The starting design is a nanobody that sits against the DUF2442 domain-containing protein from Chitinophagaceae, using its framework as well as CDR2 and CDR3. Nothing here has been assayed: the structures and all effects on binding are model predictions. Residues are numbered sequentially along each chain, not by an antibody scheme.

Starting design: QVQLVESGGGLVQPGGSLRLSCAASRSISSLNVIGWYRQAPGKERESVASHVIGRPPRYADSVKGRFTISRDNAKNTVYLQMNSLKPEDTAVYYCTTREDVGEPPSWGQGTQVTVSS

Target: MQFPKIISVEALQKYKLNLLFSDGTEGVYDVEDIAGKGVFKIWDVDENFFKVFINRESGAISWPGEIDIDTINAYCTIKKISPENCFQKQVKYAADQ

A model of the two together, with the target as the first chain:
């Protein structure tokens, strides 16, 4: 099973990301629930949230300073795939790396 | 990184038009993504328009039908055509670009747009 890759990421405003995947899936991923917590406090400093990119090595949604979030969970959220089925995809994706 | 310089901002009456320009330090034909953001006083920065090569442009709902993002490769310049301007469009406008998704975007320093009678 091949997991779709992110081909575009854009910070729309704090804390919403527009994501486009290689299978044509596009949607808004809202990360407000983790904003201000732990390492994600950096999103509130300067305009750091808007410096989002995709790490070429890991494929993770990333910010400068080695801060990242999982792309499989983002995909599953946009596709409205259940948490259980999303876990299955995460395990298979990691094994295929 | 690409260096970006915005221009074309200014004071305009409601219903008026402006065209923002963004001069790039390298060929824009190699830039996969171009975008425009704005930030009004006391408000959070927001995406206004973006364009990924090979795909339709994306616009914020508040500007659809009024704003158009475009490129001119011969002039090495990105544009934002803004029509039917409203006071709520008052903001500093920033141009952004990147060659691919694997890089943080490059940002310009911004140009002020003020819509007021």
């Amino acid at each position: 099973m091949q997991f779709p890759k992110i081909i575009s990421v854009e910070a729309l405003q704090k804390y919403k990301l527009n994501l486009l995947f290689s299978d044509g899936t596009e949607g808004v991923y809202d990360v407000e629930d983790i904003a201000g917590k732990g390492v994600f406090k950096i999103w509130d400093v300067d305009e750091n949230f808007f410096k989002v990119f995709i790490n070429r090595e890991s494929g993770a949604i990333s910010w400068p300073g080695e801060i990242d979030i999982d792309t499989i969970n983002a995909y599953c959220t946009i596709k409205k795939i259940s948490p259980e089925n999303c876990f299955q995809k995460q395990v298979k994706y990691a094994a295929d790396q | 990184q690409v260096q970006l310089v915005e221009s074309g901002g200014g004071l305009v009456q409601p219903g008026g038009s402006l065209r923002l320009s963004c001069a790039a330090s390298r060929s824009i034909s190699s830039l996969n993504v171009i975008g425009w953001y704005r930030q009004a006083p006391g408000k959070e920065r927001e995406s206004v328009a973006s364009h990924v090569i090979g795909r339709p442009p994306r616009y914020a709902d508040s500007v659809k039908g009024r704003f158009t993002i475009s490129r001119d490769n011969a002039k090495n310049t990105v544009y934002l055509q803004m029509n039917s301007l409203k006071p709520e469009d008052t903001a500093v406008y920033y141009c952004t670009t990147r060659e691919d998704v694997g890089e943080p975007p490059s940002w310009g320093q911004g140009t002020q747009v003020t819509v007021s009678s």

In the framework, Y37, R45 and W107 gather around the target's helical F50, S47 pairs backbone to backbone with target L12, and E44 forms a salt bridge with target K14. CDR2 lies over the strands bearing target E10 and L20, while CDR3 runs along the target from K51 to R56. Each round mutates the best design so far, called the reference.

Round 1 combines S50K and V52F in CDR2 with G102D and P104D in CDR3. Binder S50 hydrogen-bonds to target E10 and P104 packs against target K51 and F53, while binder V52 and G102 make only glancing contact. The predicted consequence is that binding worsens sharply. The model cannot place the variant with confidence, so there are no new contacts to read and no single mutation to blame.

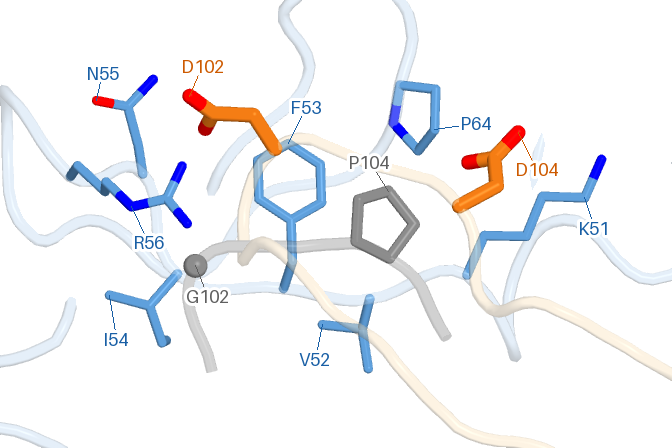
P104D and G102D overlaid on the reference pose near target K51, F53, I54 and R56, with old side chains gray, new ones orange and target residues blue. In every panel, a dashed line is a polar contact in that particular model; the description keeps to bonds found in a majority of the models.

Round 2 makes R98D, D100E, V101L and G102L, all in CDR3. R98 hydrogen-bonds to the backbone of target V9 and V52, D100 pairs with target R56, V101 nestles against target I7, S8, V9 and I54, and G102 grazes the surface. Predicted target engagement falls far below the reference, with no reliable pose. Reversing a charge while enlarging nearby side chains may be more than the loop can absorb.

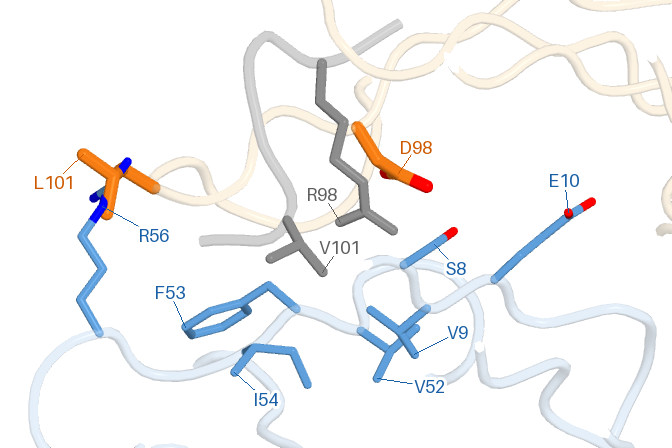
V101L and R98D overlaid on the reference pose near target S8, V9, V52 and I54.

Round 3 tries G102Y alone, where the glycine only brushes target F53, I54 and R56. The model reports improved binding, and this variant becomes the reference. The tyrosine packs against I54 and R56, although binder E103 loses its salt bridge to R56. An aromatic ring can cover both an aliphatic side chain and the flat face of an arginine, which probably outweighs the lost ion pair.

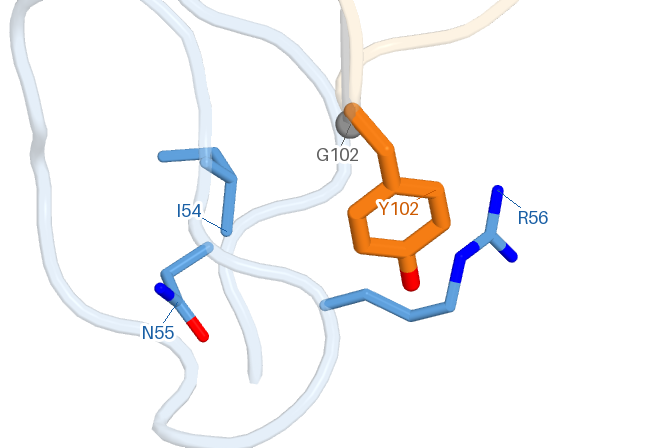
G102Y beside target I54, N55 and R56.

Round 4 brings V33I in CDR1, R55Y in CDR2, and R98Q and V101I in CDR3. V33 has no steady contact, and R55 rests on target L20 with a salt bridge to target E26. R98 bonds to the target backbone, and V101 both packs on target I54 and pairs with its backbone. Binding is predicted to improve, and all four mutations carry forward into the new reference.

Y55 now covers target I7 and L20, and I101 packs on target I6 and I54 with the backbone bond intact. I33 and Q98 touch the target only lightly. Binder R58 gains contact with target N18, and S47 loses a hydrogen bond to target E10. Better hydrophobic coverage may explain the gain, but it cannot be assigned to any one mutation.

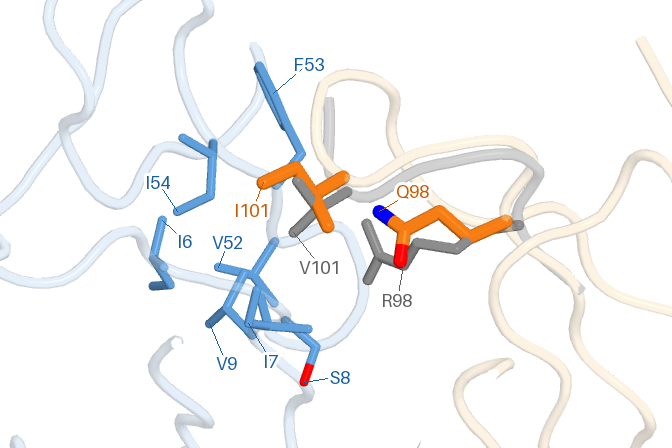
V101I and R98Q among target I6, I7, V9, V52 and I54.

Round 5 combines R58Q, I101L, E103K and P104V. R58 holds a salt bridge to target E10, I101 sits on target I6 and I54, E103 skims target F53, and P104 lies on target K51 and F53. Modelled engagement is greatly reduced, and no trustworthy pose emerges. Losing the salt bridge could contribute, as could trading a β-branched residue for leucine where the backbones pair.

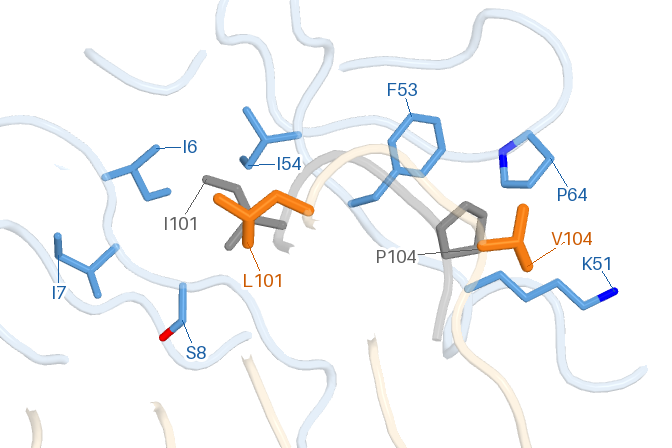
I101L and P104V overlaid on the reference pose near target I6, K51, F53 and I54.

Round 6 tests Y102R, replacing the ring that lies on target I54 and R56. The model gives severely impaired binding and settles on no dependable pose. Arginine would bring a positive charge next to R56 and remove the aromatic cover. Repulsion is a plausible cause, since even glycine supports a pose here.

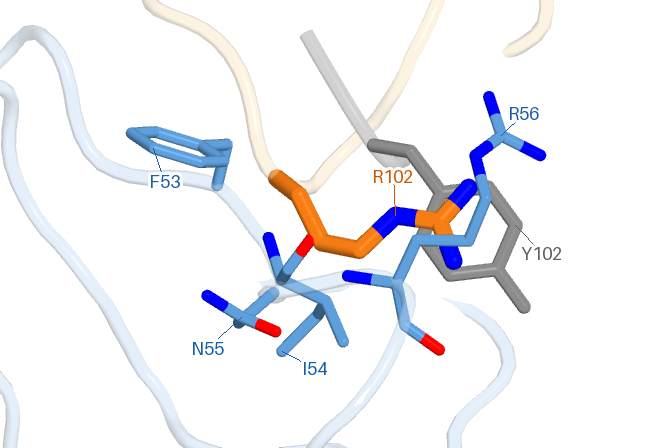
Y102R overlaid on the reference pose near target F53, I54 and R56.

Round 7 makes P104W, at the CDR3 proline resting on target K51 and F53. Predicted binding holds, so the reference stays. Tryptophan keeps those contacts and reaches target P64, but binder P105 no longer packs on K51. The site appears to have room for bulk without rewarding it.

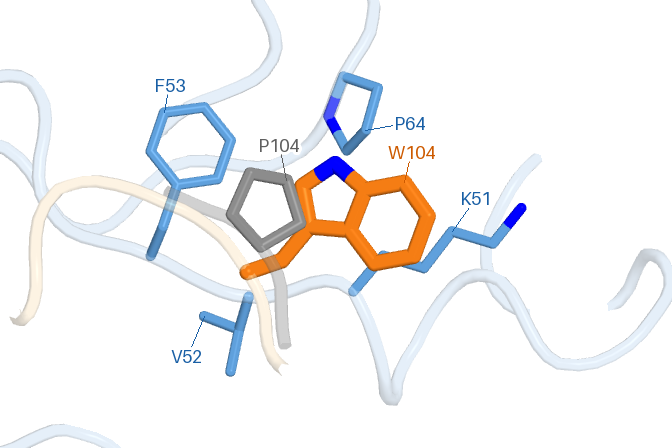
P104W beside target K51, F53 and P64.

Round 8 tries D100N, at an aspartate that by now only grazes target R56. Computed engagement is comparable to the reference, which is retained. Asparagine touches R56 just as lightly, and binder R58 loses its packing on target N18. With the original salt bridge already gone, the charge at 100 seems to add little.

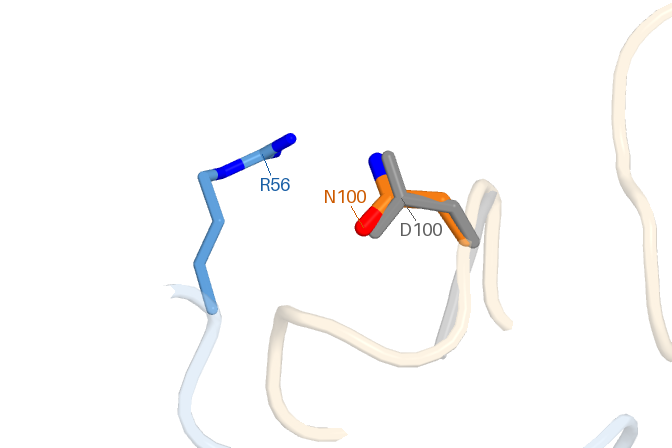
D100N beside target R56.

Round 9 makes Y55F in CDR2, where the tyrosine covers target I7 and L20. The model finds binding essentially unaltered, and the tyrosine stays. Phenylalanine covers the same residues, while the contact between binder R58 and target N18 again drops out. The ring seems to do the packing with no need for the hydroxyl.

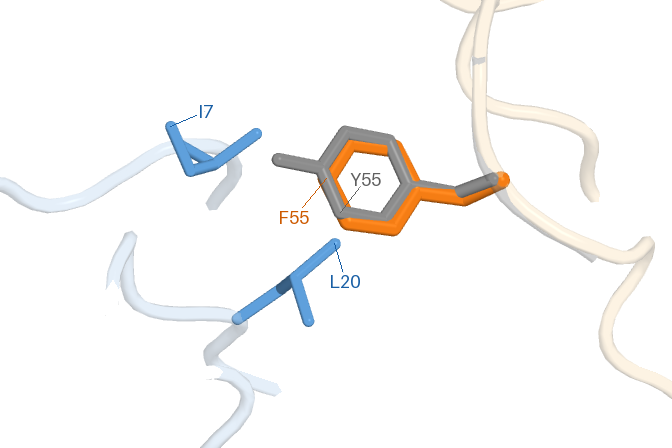
Y55F beside target I7 and L20.

Round 10 tests R58H, at the CDR2 arginine that pairs with target E10 and packs on target N18. In the prediction, binding worsens. Histidine only skirts target E10, L12, N18 and E26, and a restored hydrogen bond from binder S47 to E10 does not compensate. Shorter and mostly uncharged, histidine is probably a poor partner for the glutamate.

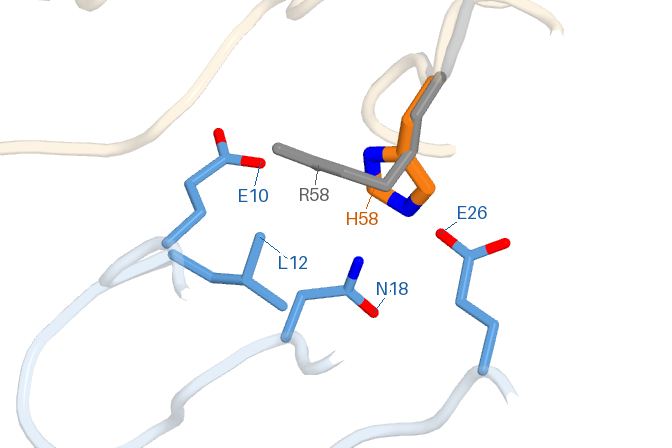
R58H among target E10, L12, N18 and E26.

Round 11 combines V52L, R58G, Y102M and P105L. Binder V52 lightly touches target I7 and S8, R58 pairs with target E10, Y102 covers target I54 and R56, and P105 rests on target K51. Engagement is predicted to drop far below the reference, and the variant's placement is uncertain. The salt bridge and the aromatic cover are removed together, which may account for it, though the other mutations could also matter.

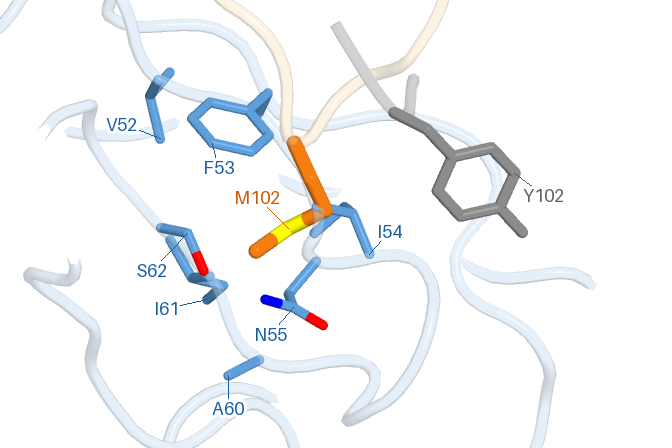
Y102M overlaid on the reference pose near target F53, I54 and N55.

Round 12 tries P104L, again at the proline on target K51 and F53. The model returns about the same binding, leaving the reference in place. Leucine keeps both contacts and adds target P64, while binder R58 slips off target N18. Neither proline's rigidity nor an aromatic ring appears necessary here.

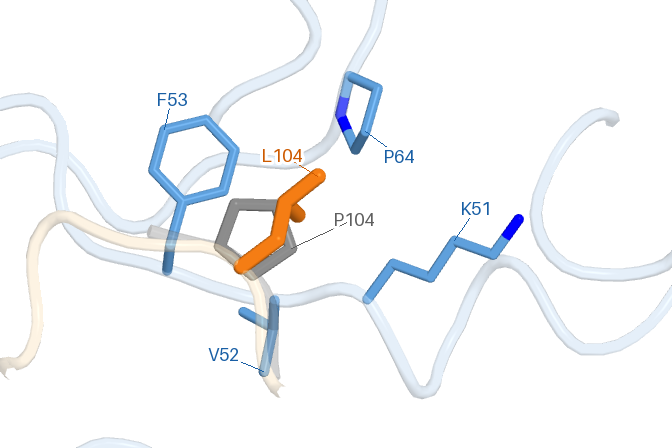
P104L beside target K51, F53 and P64.

Round 13 makes P104M at the same spot over target K51 and F53. Binding is expected to hold, and the proline is kept. Methionine also extends to target P64. Elsewhere, binder I33 packs on target E10 and Y102 on target N55, while R58 loses target N18. These shifts either cancel or matter little.

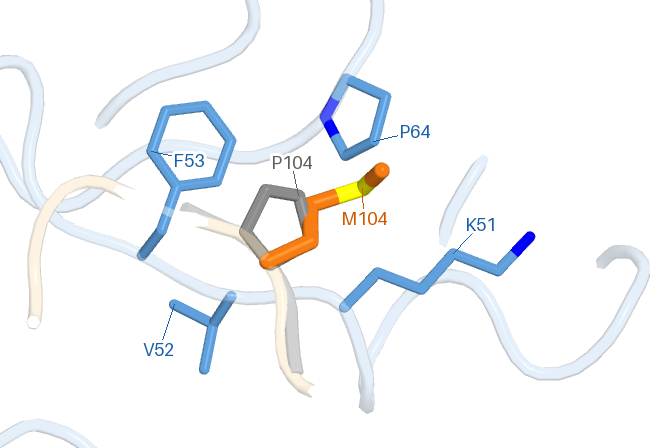
P104M beside target K51, F53 and P64.

Round 14 tests S50D, at the CDR2 serine that hydrogen-bonds to target E10. Predicted engagement is far lower than in the reference. The aspartate presses against E10, putting like charges together where there was a hydrogen bond. Binder E44 also loses its salt bridge to target K14, and R58 its contact with target N18. Repulsion at E10 likely unsettles this side of the interface.

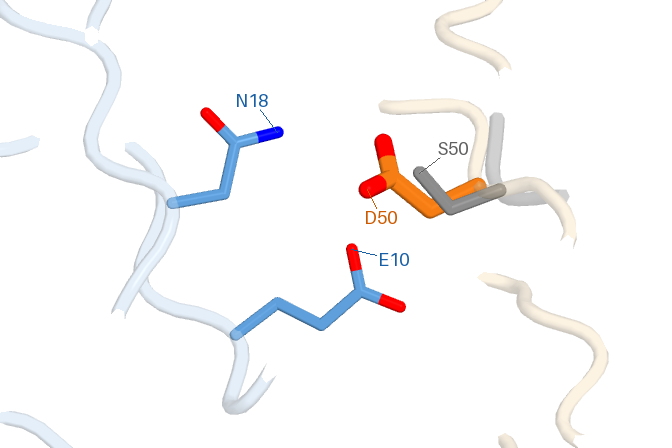
S50D beside target E10 and N18.

Round 15 makes P104T, replacing the proline on target K51 and F53 with a small polar residue. Modelled binding is largely unchanged, as is the choice of reference. Threonine contacts K51, F53 and P64, just as the larger replacements do, which suggests the position is indifferent to size over a wide range.

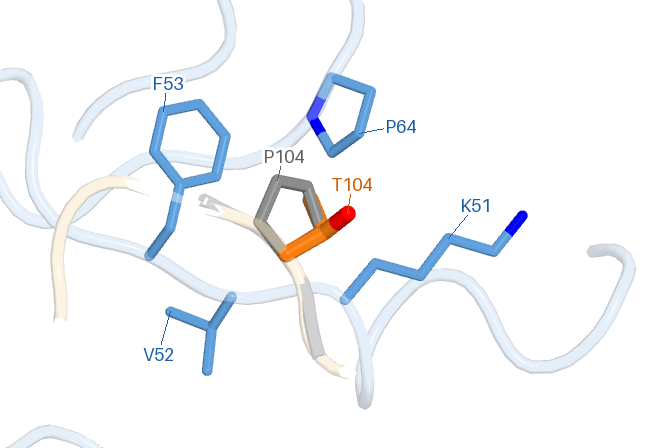
P104T beside target K51, F53 and P64.

Round 16 tries R58S, at the arginine that reaches target E10 and N18. The predicted result is weaker binding. Serine only brushes target E26, and binder S47 again picks up its hydrogen bond to E10. Because the N18 contact disappears at no clear cost in other rounds, the missing salt bridge is the likelier cause for both serine and histidine.

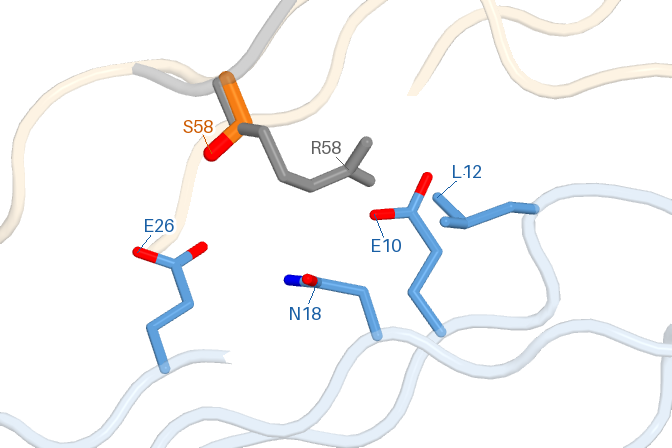
R58S among target E10, L12, N18 and E26.

Round 17 rewrites a stretch of CDR3 with D100E, I101Y, Y102W and E103I. D100 and E103 make only marginal contact, while I101 packs on target I6 and I54 and Y102 on target I54 and R56. Computed engagement falls steeply, with no convincing pose. Adjacent bulky rings may crowd the backbone pairing with I54, but the mutations are not tested separately.

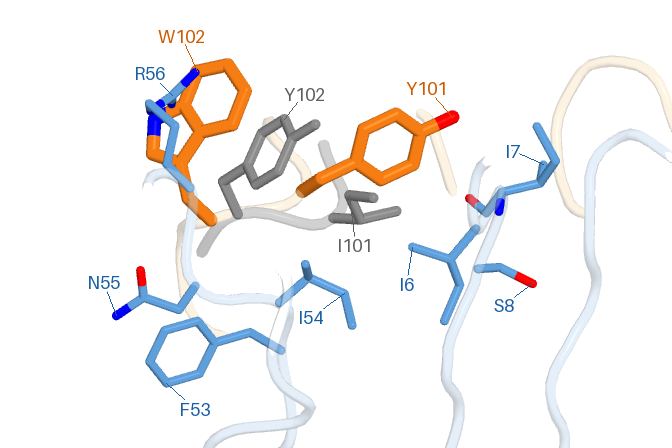
I101Y and Y102W overlaid on the reference pose near target I6, I54 and R56.

The best design overall is the one from round 4, carrying V33I, R55Y, R98Q, V101I and G102Y. It is predicted to bind far better than the starting design, and its interface is modelled with confidence.

Final design: QVQLVESGGGLVQPGGSLRLSCAASRSISSLNIIGWYRQAPGKERESVASHVIGYPPRYADSVKGRFTISRDNAKNTVYLQMNSLKPEDTAVYYCTTQEDIYEPPSWGQGTQVTVSS

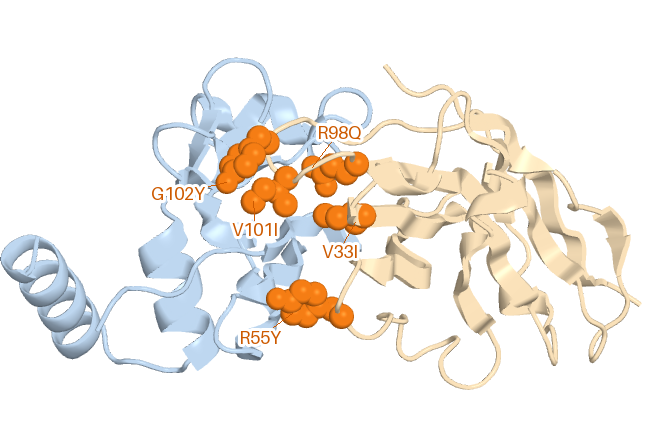
The final complex, with the target pale blue, the binder pale orange and side chains that differ from the start shown as orange spheres.

The predictions favor a binder that covers this target's hydrophobic patches and complements its E10. In CDR3, that means tyrosine at 102 over target I54 and R56, and a β-branched residue at 101 pairing with the I54 backbone, though 101 is never varied alone. In CDR2, tyrosine or phenylalanine at 55 suits target I7 and L20, while arginine at 58 and serine at 50 give E10 a salt bridge and a hydrogen bond. The framework contacts around target F50, L12 and K14 persist in the final design, but those binder positions are never mutated.

Binder position 104 accepts proline, tryptophan, leucine, methionine or threonine, and 100 accepts aspartate or asparagine, with no clear predicted gain from any swap. The predictions argue against an acid at 50 beside target E10, an arginine at 102 beside target R56, and short replacements for R58. They also warrant caution with several simultaneous mutations that reach into CDR3, most of which leave the model unable to place the binder.